The binder covered a largely nonpolar surface of a TIGR03086 family protein from Actinomycetota, where several helices met short strands and their adjoining loops. All structures and binding outcomes described here were computed, and none was measured in an assay.

Target sequence: MFWYPFLVTSFTDPLHILDLAQTRAALAIASLDGEQLDLPTPCDAWSVRDVINKLIASTLLFASFGRREQGDPRLDLIHPKEMLGNDPLGAYSAAATSCRDAWRVPGALDGMATSTIGEAKAHSVLNARIFDTTILSWDITVATSLPCLVDAEQGTYVLRVAKALVPAVRSHNKERYKEPVAIKEDASILEQLIAVTGRDPQWKPKPT

Starting minibinder sequence: DEELEREAEPFLEFLSFFYDVDPDDPDQRRIVKDVLKDDRNGDDDDDDDDNDEDGELRSFLRSVLRKLKDFIF

A model of the two together, with the target as the first chain:
């Protein structure tokens, strides 16, 4: 048998996956009407606006981590502050460009980087960014009845990250990630990923 | 005990993912379980018991664990 999963996946460039994740999050934001910013999401107590504010704040913070900086202490990922202004797409695109540029500096993926948990392996810090961007883009699209653009390439990559990350976080912060939701045996990669976070892959906005 | 083992495995995988912790090292596994047990018990009491390499690892693990409790990406 020539198939070793390790060899097939060892050539996936995390910078390529970051570009996919950030482009697809930007497309979700670009597709919104302003009225949709106040719609609820699968994140308890968070509107679409809150999700985008968090997405921007965490993107800026992780750009700082790519530069080996601590980041702006005013960036609040628990209670996100207003960052959208009159141009949500412009605000996110600026943050996304900053993050992309920081992590594309030669050596940015080497050694240890700053992170929200102290110094950690740089490539794993970037993978955590990719995971968060992917999940939050799903939250936006499902809340606004847009198709989620996460494909099998991005989804398969991010699912591996989620399986390494989410169970530990859940064990120590049950409010952050609830228990995995039961899913069908033929569930898509995206459904598997969403369920791992304790989100319902079948979540729908309440009818009005 | 069994619940502690269930909690330890995800944390060991997380530590292996973000750091150079070896999830198969018996000494590191023991220290991880000790830290998780202390955290379950409200743990302020014995940070000064170990002033060697084990004490440094325990202090590091407690720092990570505190950050996980408030952690947001």
């Amino acid at each position: 048998m020539f198939w070793y999963p390790f060899l097939v996946t060892s050539f996936t460039d995390p910078l390529h996956i970051l570009d996919l994740a950030q482009t697809r999050a930007a497309l979700a934001i670009a597709s919104l009407d302003g009225e949709q910013l106040d719609l609820p999401t699968p994140c308890d107590a968070w509107s679409v606006r809150d999700v985008i504010n968090k997405l921007i704040a965490s993107t800026l913070l992780f750009a700082s981590f790519g530069r080996r900086e601590q980041g702006d202490p005013r960036l609040d990922l628990i209670h996100p502050k207003e960052m959208l202004g009159n141009d949500p797409l412009g605000a996110y695109s600026a943050a996304a460009t900053s993050c992309r540029d920081a992590w594309r500096v030669p050596g940015a993926l080497d050694g240890m980087a700053t992170s929200t948990i102290g110094e950690a392996k740089a490539h794993s810090v970037l993978n955590a960014r990719i995971f968060d961007t992917t999940i939050l883009s799903w939250d936006i699209t499902v809340a606004t009845s847009l198709p989620c653009l996460v494909d099998a390439e991005q989804g398969t990559y991010v699912l591996r990250v989620a399986k390494a990350l989410v169970p530990a976080v859940r064990s120590h912060n049950k409010e952050r990630y609830k228990e995995p939701v039961a899913i069908k045996e033929d569930a898509s990669i995206l459904e598997q990923l969403i369920a791992v976070t304790g989100r319902d892959p079948q979540w729908k906005p309440k009818p009005t | 005990d069994e619940e502690l083992e269930r909690e330890a495995e995800p944390f060991l995988e997380f530590l292996s993912f973000f750091y150079d912790v070896d999830p198969d090292d018996p000494d590191q596994r023991r220290i991880v379980k000790d830290v998780l047990k202390d955290d379950r018990n409200g743990d302020d009491d014995d940070d000064d018991d170990d002033n060697d390499e084990d004490g440094e690892l325990r202090s590091f693990l407690r720092s990570v664990l505190r950050k996980l409790k408030d952690f947001i990406f």

From the binder's first helix, Phe14, Phe17, Phe18 and Tyr19 lay across a target patch that included Ile117, Ala120, Ala164 and Leu165. Its third helix rested against target His172, and its tail, Phe71 to Phe73, reached target Phe62, Leu77 and Arg176. A script chose the mutations, each set being made on the best design so far. Throughout, mutated residues belong to the binder and the partners they touch to the target.

The variant F17V+Y19W+D39N altered Phe17, which lay against Ser124, Val161 and Ala164, Tyr19, which hydrogen-bonded to the Ile117 backbone, and Asp39, outside the interface. It yielded a far looser predicted binder that could not be placed reliably. Tryptophan may have fitted the tyrosine's site poorly, but the mutations were not separated.

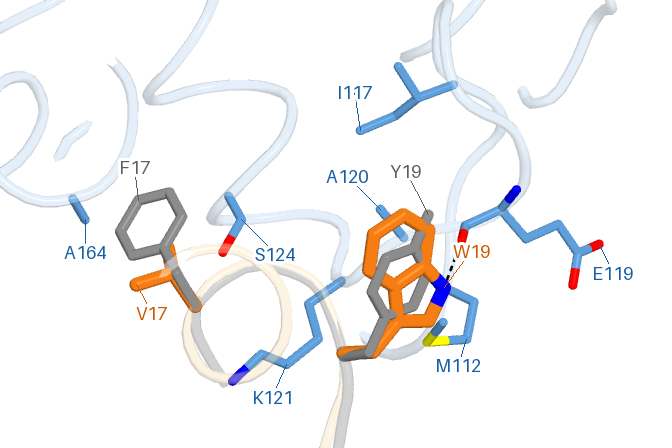
Y19W and F17V near target Ile117, Ala120 and Ser124, with old side chains gray, new ones orange and target residues blue. Throughout, dashed lines are the polar contacts of just the one model drawn; the discussion ignores those that don't recur across predictions.

F18L+F73H replaced two rings that both touched Ala128 and Leu165. Predicted affinity was reduced. Leu18 kept Ala120 and Leu165 but no longer reached Ile117, Ser124 or Ala128, and His73 found no stable partner, suggesting that nonpolar surface had been left uncovered.

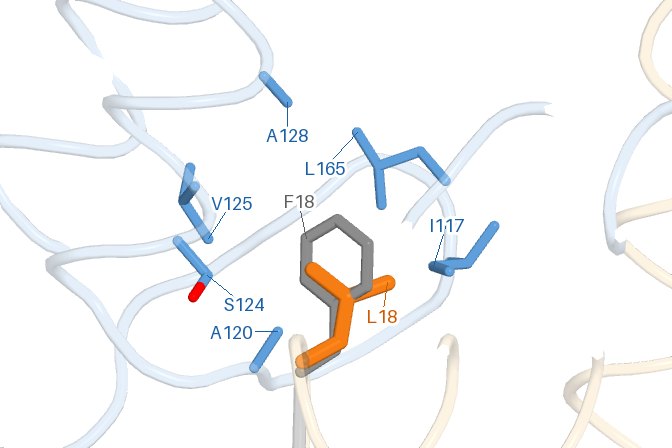
F18L among target Ile117, Ala120, Ala128 and Leu165.

F14H+L65I+L68P changed Phe14, which contacted Ile117, Leu165 and Ala168, and two third-helix leucines beside His172. In this model, the binder appeared far worse at binding, and its position was uncertain. A polar ring on a hydrophobic patch and a proline within a helix were both plausible causes.

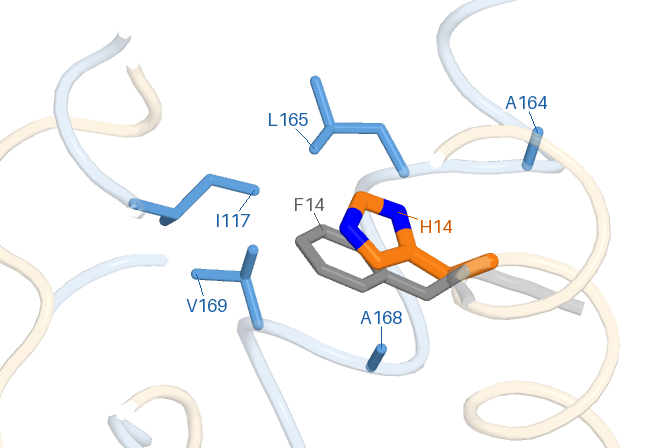
F14H, overlaid on the earlier design's pose, near target Ile117, Leu165 and Ala168.

L36N+F73Q replaced second-helix Leu36, which grazed His172, and terminal Phe73, which lay against target Phe62, Ala128 and Leu165. The interface was predicted to bind worse. Gln73 touched Phe62, Ala128 and Asp132 and hydrogen-bonded to the Ala128 backbone, but this perhaps did not repay the cost of removing water from an amide.

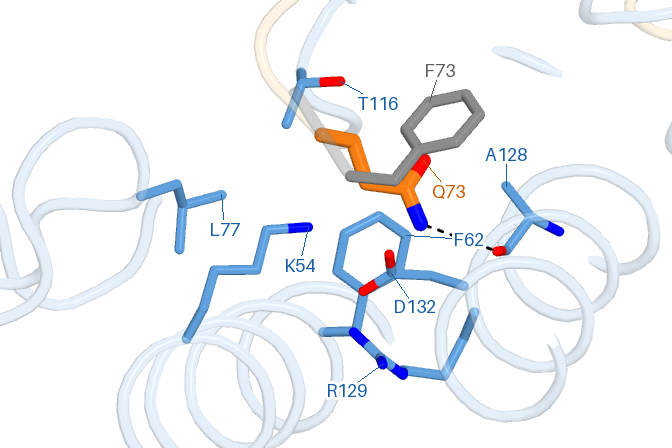
F73Q beside target Phe62, Ala128 and Asp132.

F73L alone replaced that same residue, whose backbone bonded to target Lys54. Swapped into the starting design, it boosted predicted binding and was carried forward. Leu73 settled against Ala128, Phe131 and Asp132, adding backbone hydrogen bonds to target Ser58 and Arg129. A smaller but still hydrophobic side chain probably let the chain end seat more closely.

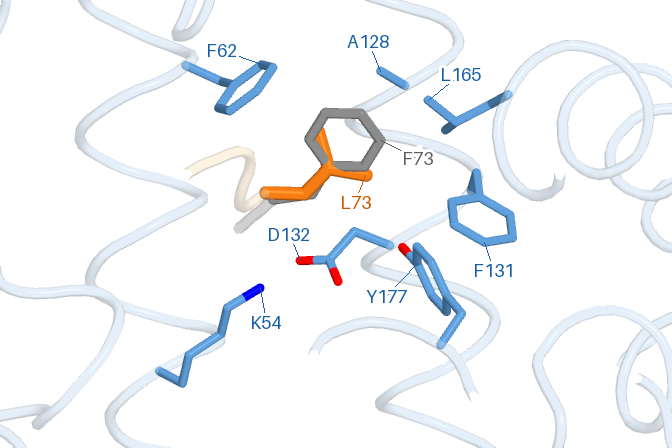
F73L among target Lys54, Ala128, Phe131 and Asp132.

Y19F+D70E+F71Y altered Tyr19, now bonded to the Ile117 and Glu119 backbones, Asp70, which brushed Asn173, and Phe71, which covered Ile117, Leu165 and Val169. It yielded a predicted binder about equivalent to the best design so far and was not retained. Phe19 kept its packing without the hydroxyl's bonds, while Tyr71 moved to Leu77 and Thr116. Gains and losses may have cancelled.

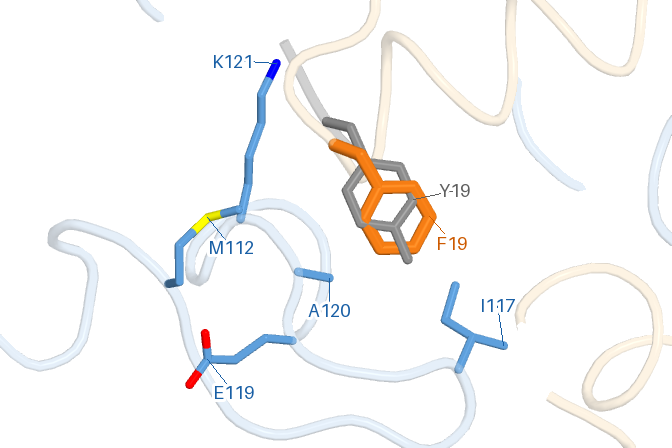
Y19F beside target Ile117, Glu119 and Ala120.

F17V+Q28K changed Phe17, on Ser124, Val161 and Ala164, and Gln28, a second-helix residue with no lasting contact. Computed affinity improved, and both mutations were kept. Val17 retained Ala164 and the backbone bond to Ser124, while binder Tyr19 and Asp20 gained packing against target Glu119 and Lys121, respectively. The smaller residue may have let its neighbours settle, although Lys28 could also have contributed.

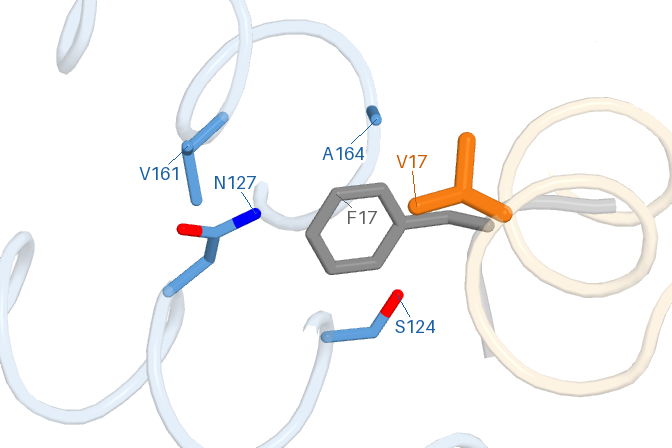
F17V near target Ser124, Val161 and Ala164.

F71V+L73R replaced Phe71, which touched Ile117, Leu165, Val169 and Tyr177, and Leu73, which sat among target Phe62, Ala128, Phe131 and Asp132. In this model, the pair left the binder far worse at binding, with no dependable placement. Shrinking one hydrophobic anchor and charging the other probably dislodged the tail.

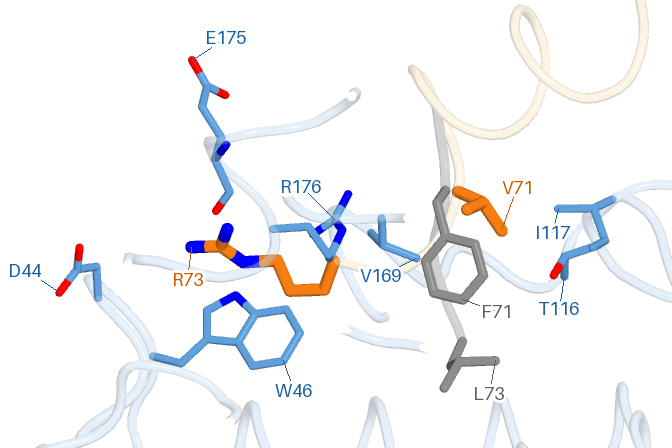
L73R and F71V, overlaid on the earlier design's pose, with target Trp46, Ile117, Val169 and Arg176.

P10A+S63R+L65I changed first-helix Pro10, against Pro167, and two third-helix residues, Ser63, outside the interface, and Leu65, against His172. The interface was predicted to bind better, and all three were carried forward. Ala10 and Ile65 kept the same partners and Arg63 found none, so their contacts did not explain the gain. Removing a proline may have steadied the first helix.

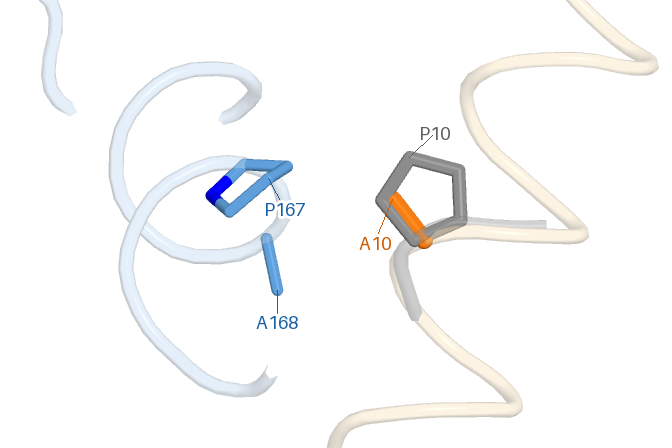
P10A beside target Pro167 and Ala168.

E7D+Y19F+I65R altered Glu7, which grazed Ser171, Tyr19, with its bonds to the target backbone, and Ile65, on His172. Swapped into the best design so far, the set impaired predicted binding. Asp7 met Ser171 and Arg65 hydrogen-bonded to His172, but Phe19 lacked the hydroxyl's bonds and the binder's tail lost contacts with target Arg176 and Tyr177. Those losses seemingly weighed more.

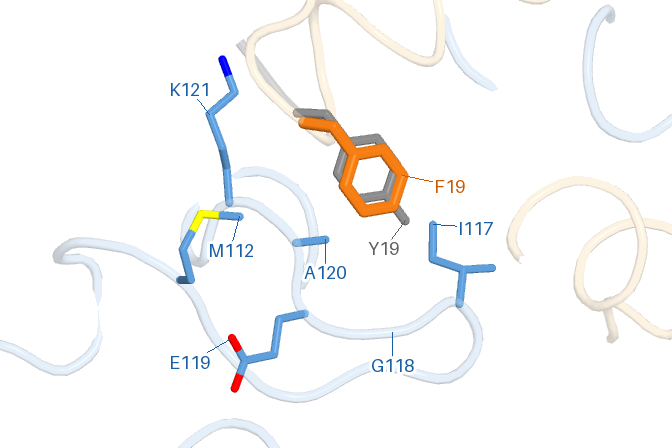
Y19F near target Met112, Ile117 and Glu119.

I65L+L73F restored the starting residues in place of Ile65, on His172, and Leu73, whose backbone bonded to target Ser58 and Arg129. It yielded a far looser predicted binder. Leu65 still touched His172, whereas Phe73 lost both bonds and the Phe131 contact. Given the earlier result for F73L alone, the terminal ring was the likelier cause.

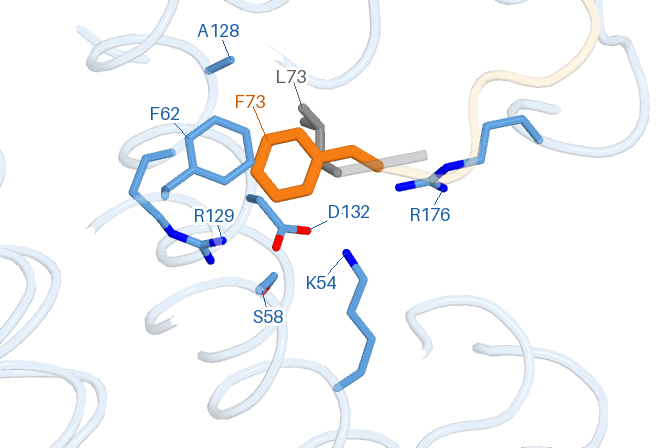
L73F among target Ser58, Phe62, Ala128 and Arg129.

E13M+Y19M replaced first-helix Glu13, on Ala164, and Tyr19, which lay across Met112, Glu119 and Ala120. Predicted affinity was greatly reduced. Met13 kept Ala164, but Met19 only brushed Lys121, and the salt bridge from binder Asp20 to target Lys121 disappeared. A flexible chain apparently could not stand in for the flat, hydrogen-bonding ring.

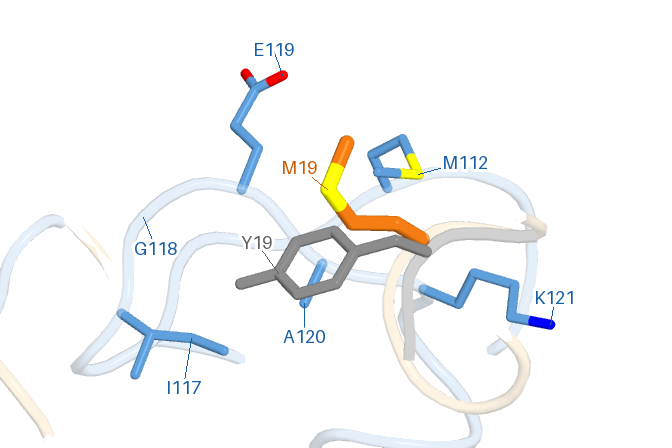
Y19M beside target Met112, Glu119 and Lys121.

A10L+I72D changed Ala10, on Pro167, and tail residue Ile72, on Leu77, Ile78 and Arg176. The modelled binder appeared far worse at binding. Leu10 added Ala168, but Asp72 held no stable contact and the binder shifted on the target. A carboxylate probably suited the aliphatic patch poorly, though the bulkier Leu10 could also have driven the shift.

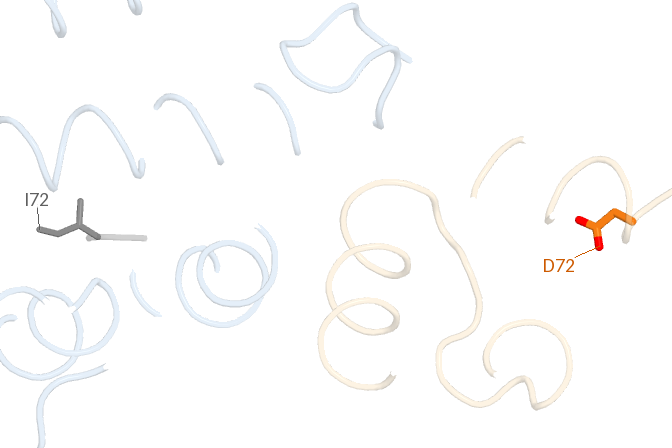
I72D, with the old binder overlaid on the new pose and no target residue close enough to draw.

E7Q+D70E+L73K altered Glu7 and Asp70, in glancing contact with Ser171 and Asn173, respectively, and Leu73, in its pocket beside Phe131. The interface was predicted to bind far worse. Gln7 stayed peripheral, Glu70 had no steady partner, and Lys73 left the pocket, merely grazing Ile78. As with arginine, a charged side chain seemed unsuited to this position.

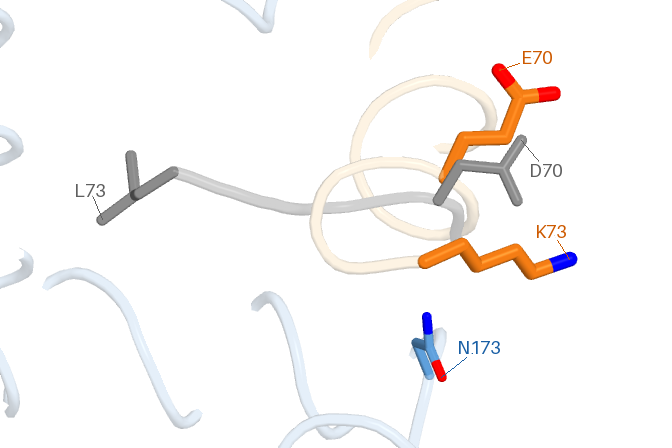
L73K and D70E near target Asn173, with the old binder overlaid on the new pose.

V17L lengthened Val17, which touched Ala164 and bonded through its backbone to Ser124. The change severely impaired predicted binding. Leu17 kept both contacts, but binder Phe18, Tyr19 and Phe71 lost packing against target Ile117, Glu119 and Arg176, respectively. The extra bulk may have disturbed the fit of the surrounding interface.

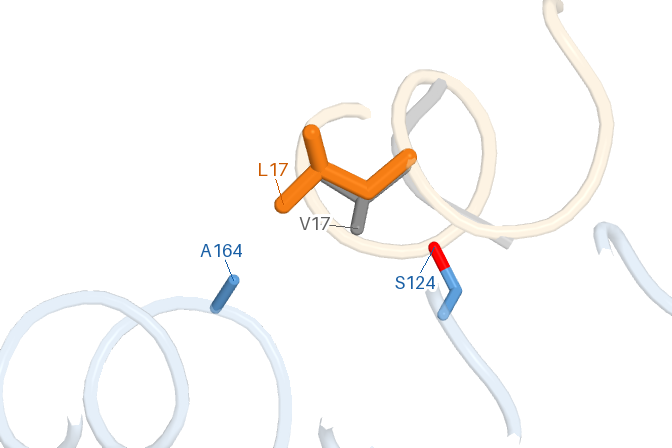
V17L beside target Ser124 and Ala164.

F14Y+L36F+L73I changed Phe14, on Ile117, Leu165 and Ala168, Leu36, at the edge of His172, and Leu73, in its pocket. It yielded a looser predicted binder. Phe36 engaged Ser171 and His172, but Tyr14 lost Ile117 and Ile73 lost Ala128. The added hydroxyl or the altered branching may have spoiled a close fit.

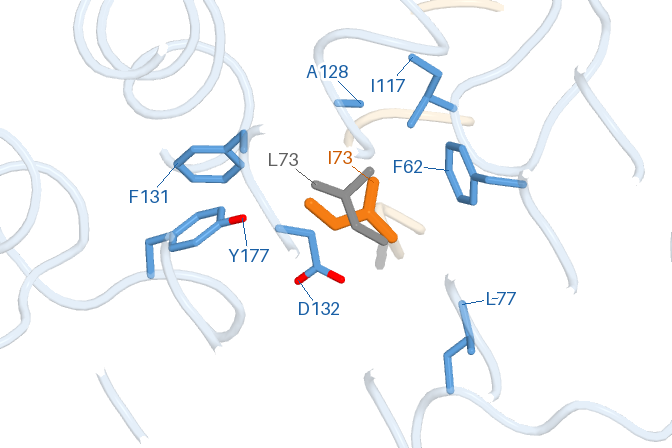
L73I among target Phe62, Ala128, Phe131 and Asp132.

E13L replaced Glu13, which rested on Ala164. Computed affinity was essentially unchanged, and the mutation was not kept. Leu13 made the same contact, suggesting that the charge mattered little here.

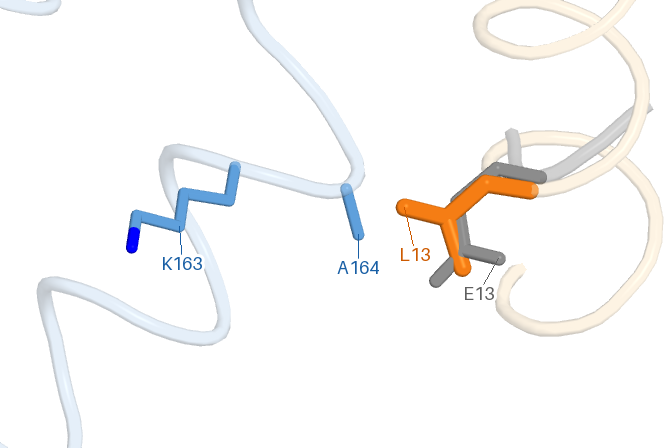
E13L near target Lys163 and Ala164.

The best design overall carried P10A+F17V+Q28K+S63R+L65I+F73L. It was predicted to bind far better than the starting design, with a confidently modelled interface.

Final sequence: DEELEREAEAFLEFLSVFYDVDPDDPDKRRIVKDVLKDDRNGDDDDDDDDNDEDGELRSFLRRVIRKLKDFIL

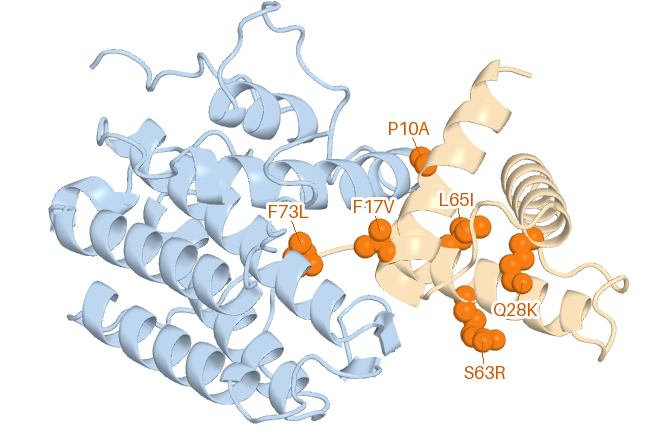
The final complex, with the target pale blue, the binder pale orange and side chains that differ from the start shown as orange spheres.

The predictions favored a binder that held this target through two hydrophobic groups. On the first helix, these were Phe14 and Phe18 over target Ile117 and Leu165, supported by a compact valine at position 17 and by Asp20 paired with target Lys121. Position 19 was best served by tyrosine, which could both pack and bond to the target backbone; phenylalanine was tolerated in only one of its two combinations. In the binder's tail, the predictions favored Phe71 against target Ile117 and Val169, Ile72 against Leu77 and Ile78, and leucine at position 73, the only gain traced to a single mutation. Binder position 13 accepted either glutamate or leucine.

They disfavored leucine at position 17 and a return to phenylalanine at 73. On the less direct evidence of combined mutations, they also argued against polar or charged side chains at 72 and 73, polar rings at 14, loss of the rings at 18, 19 or 71, and proline within the third helix.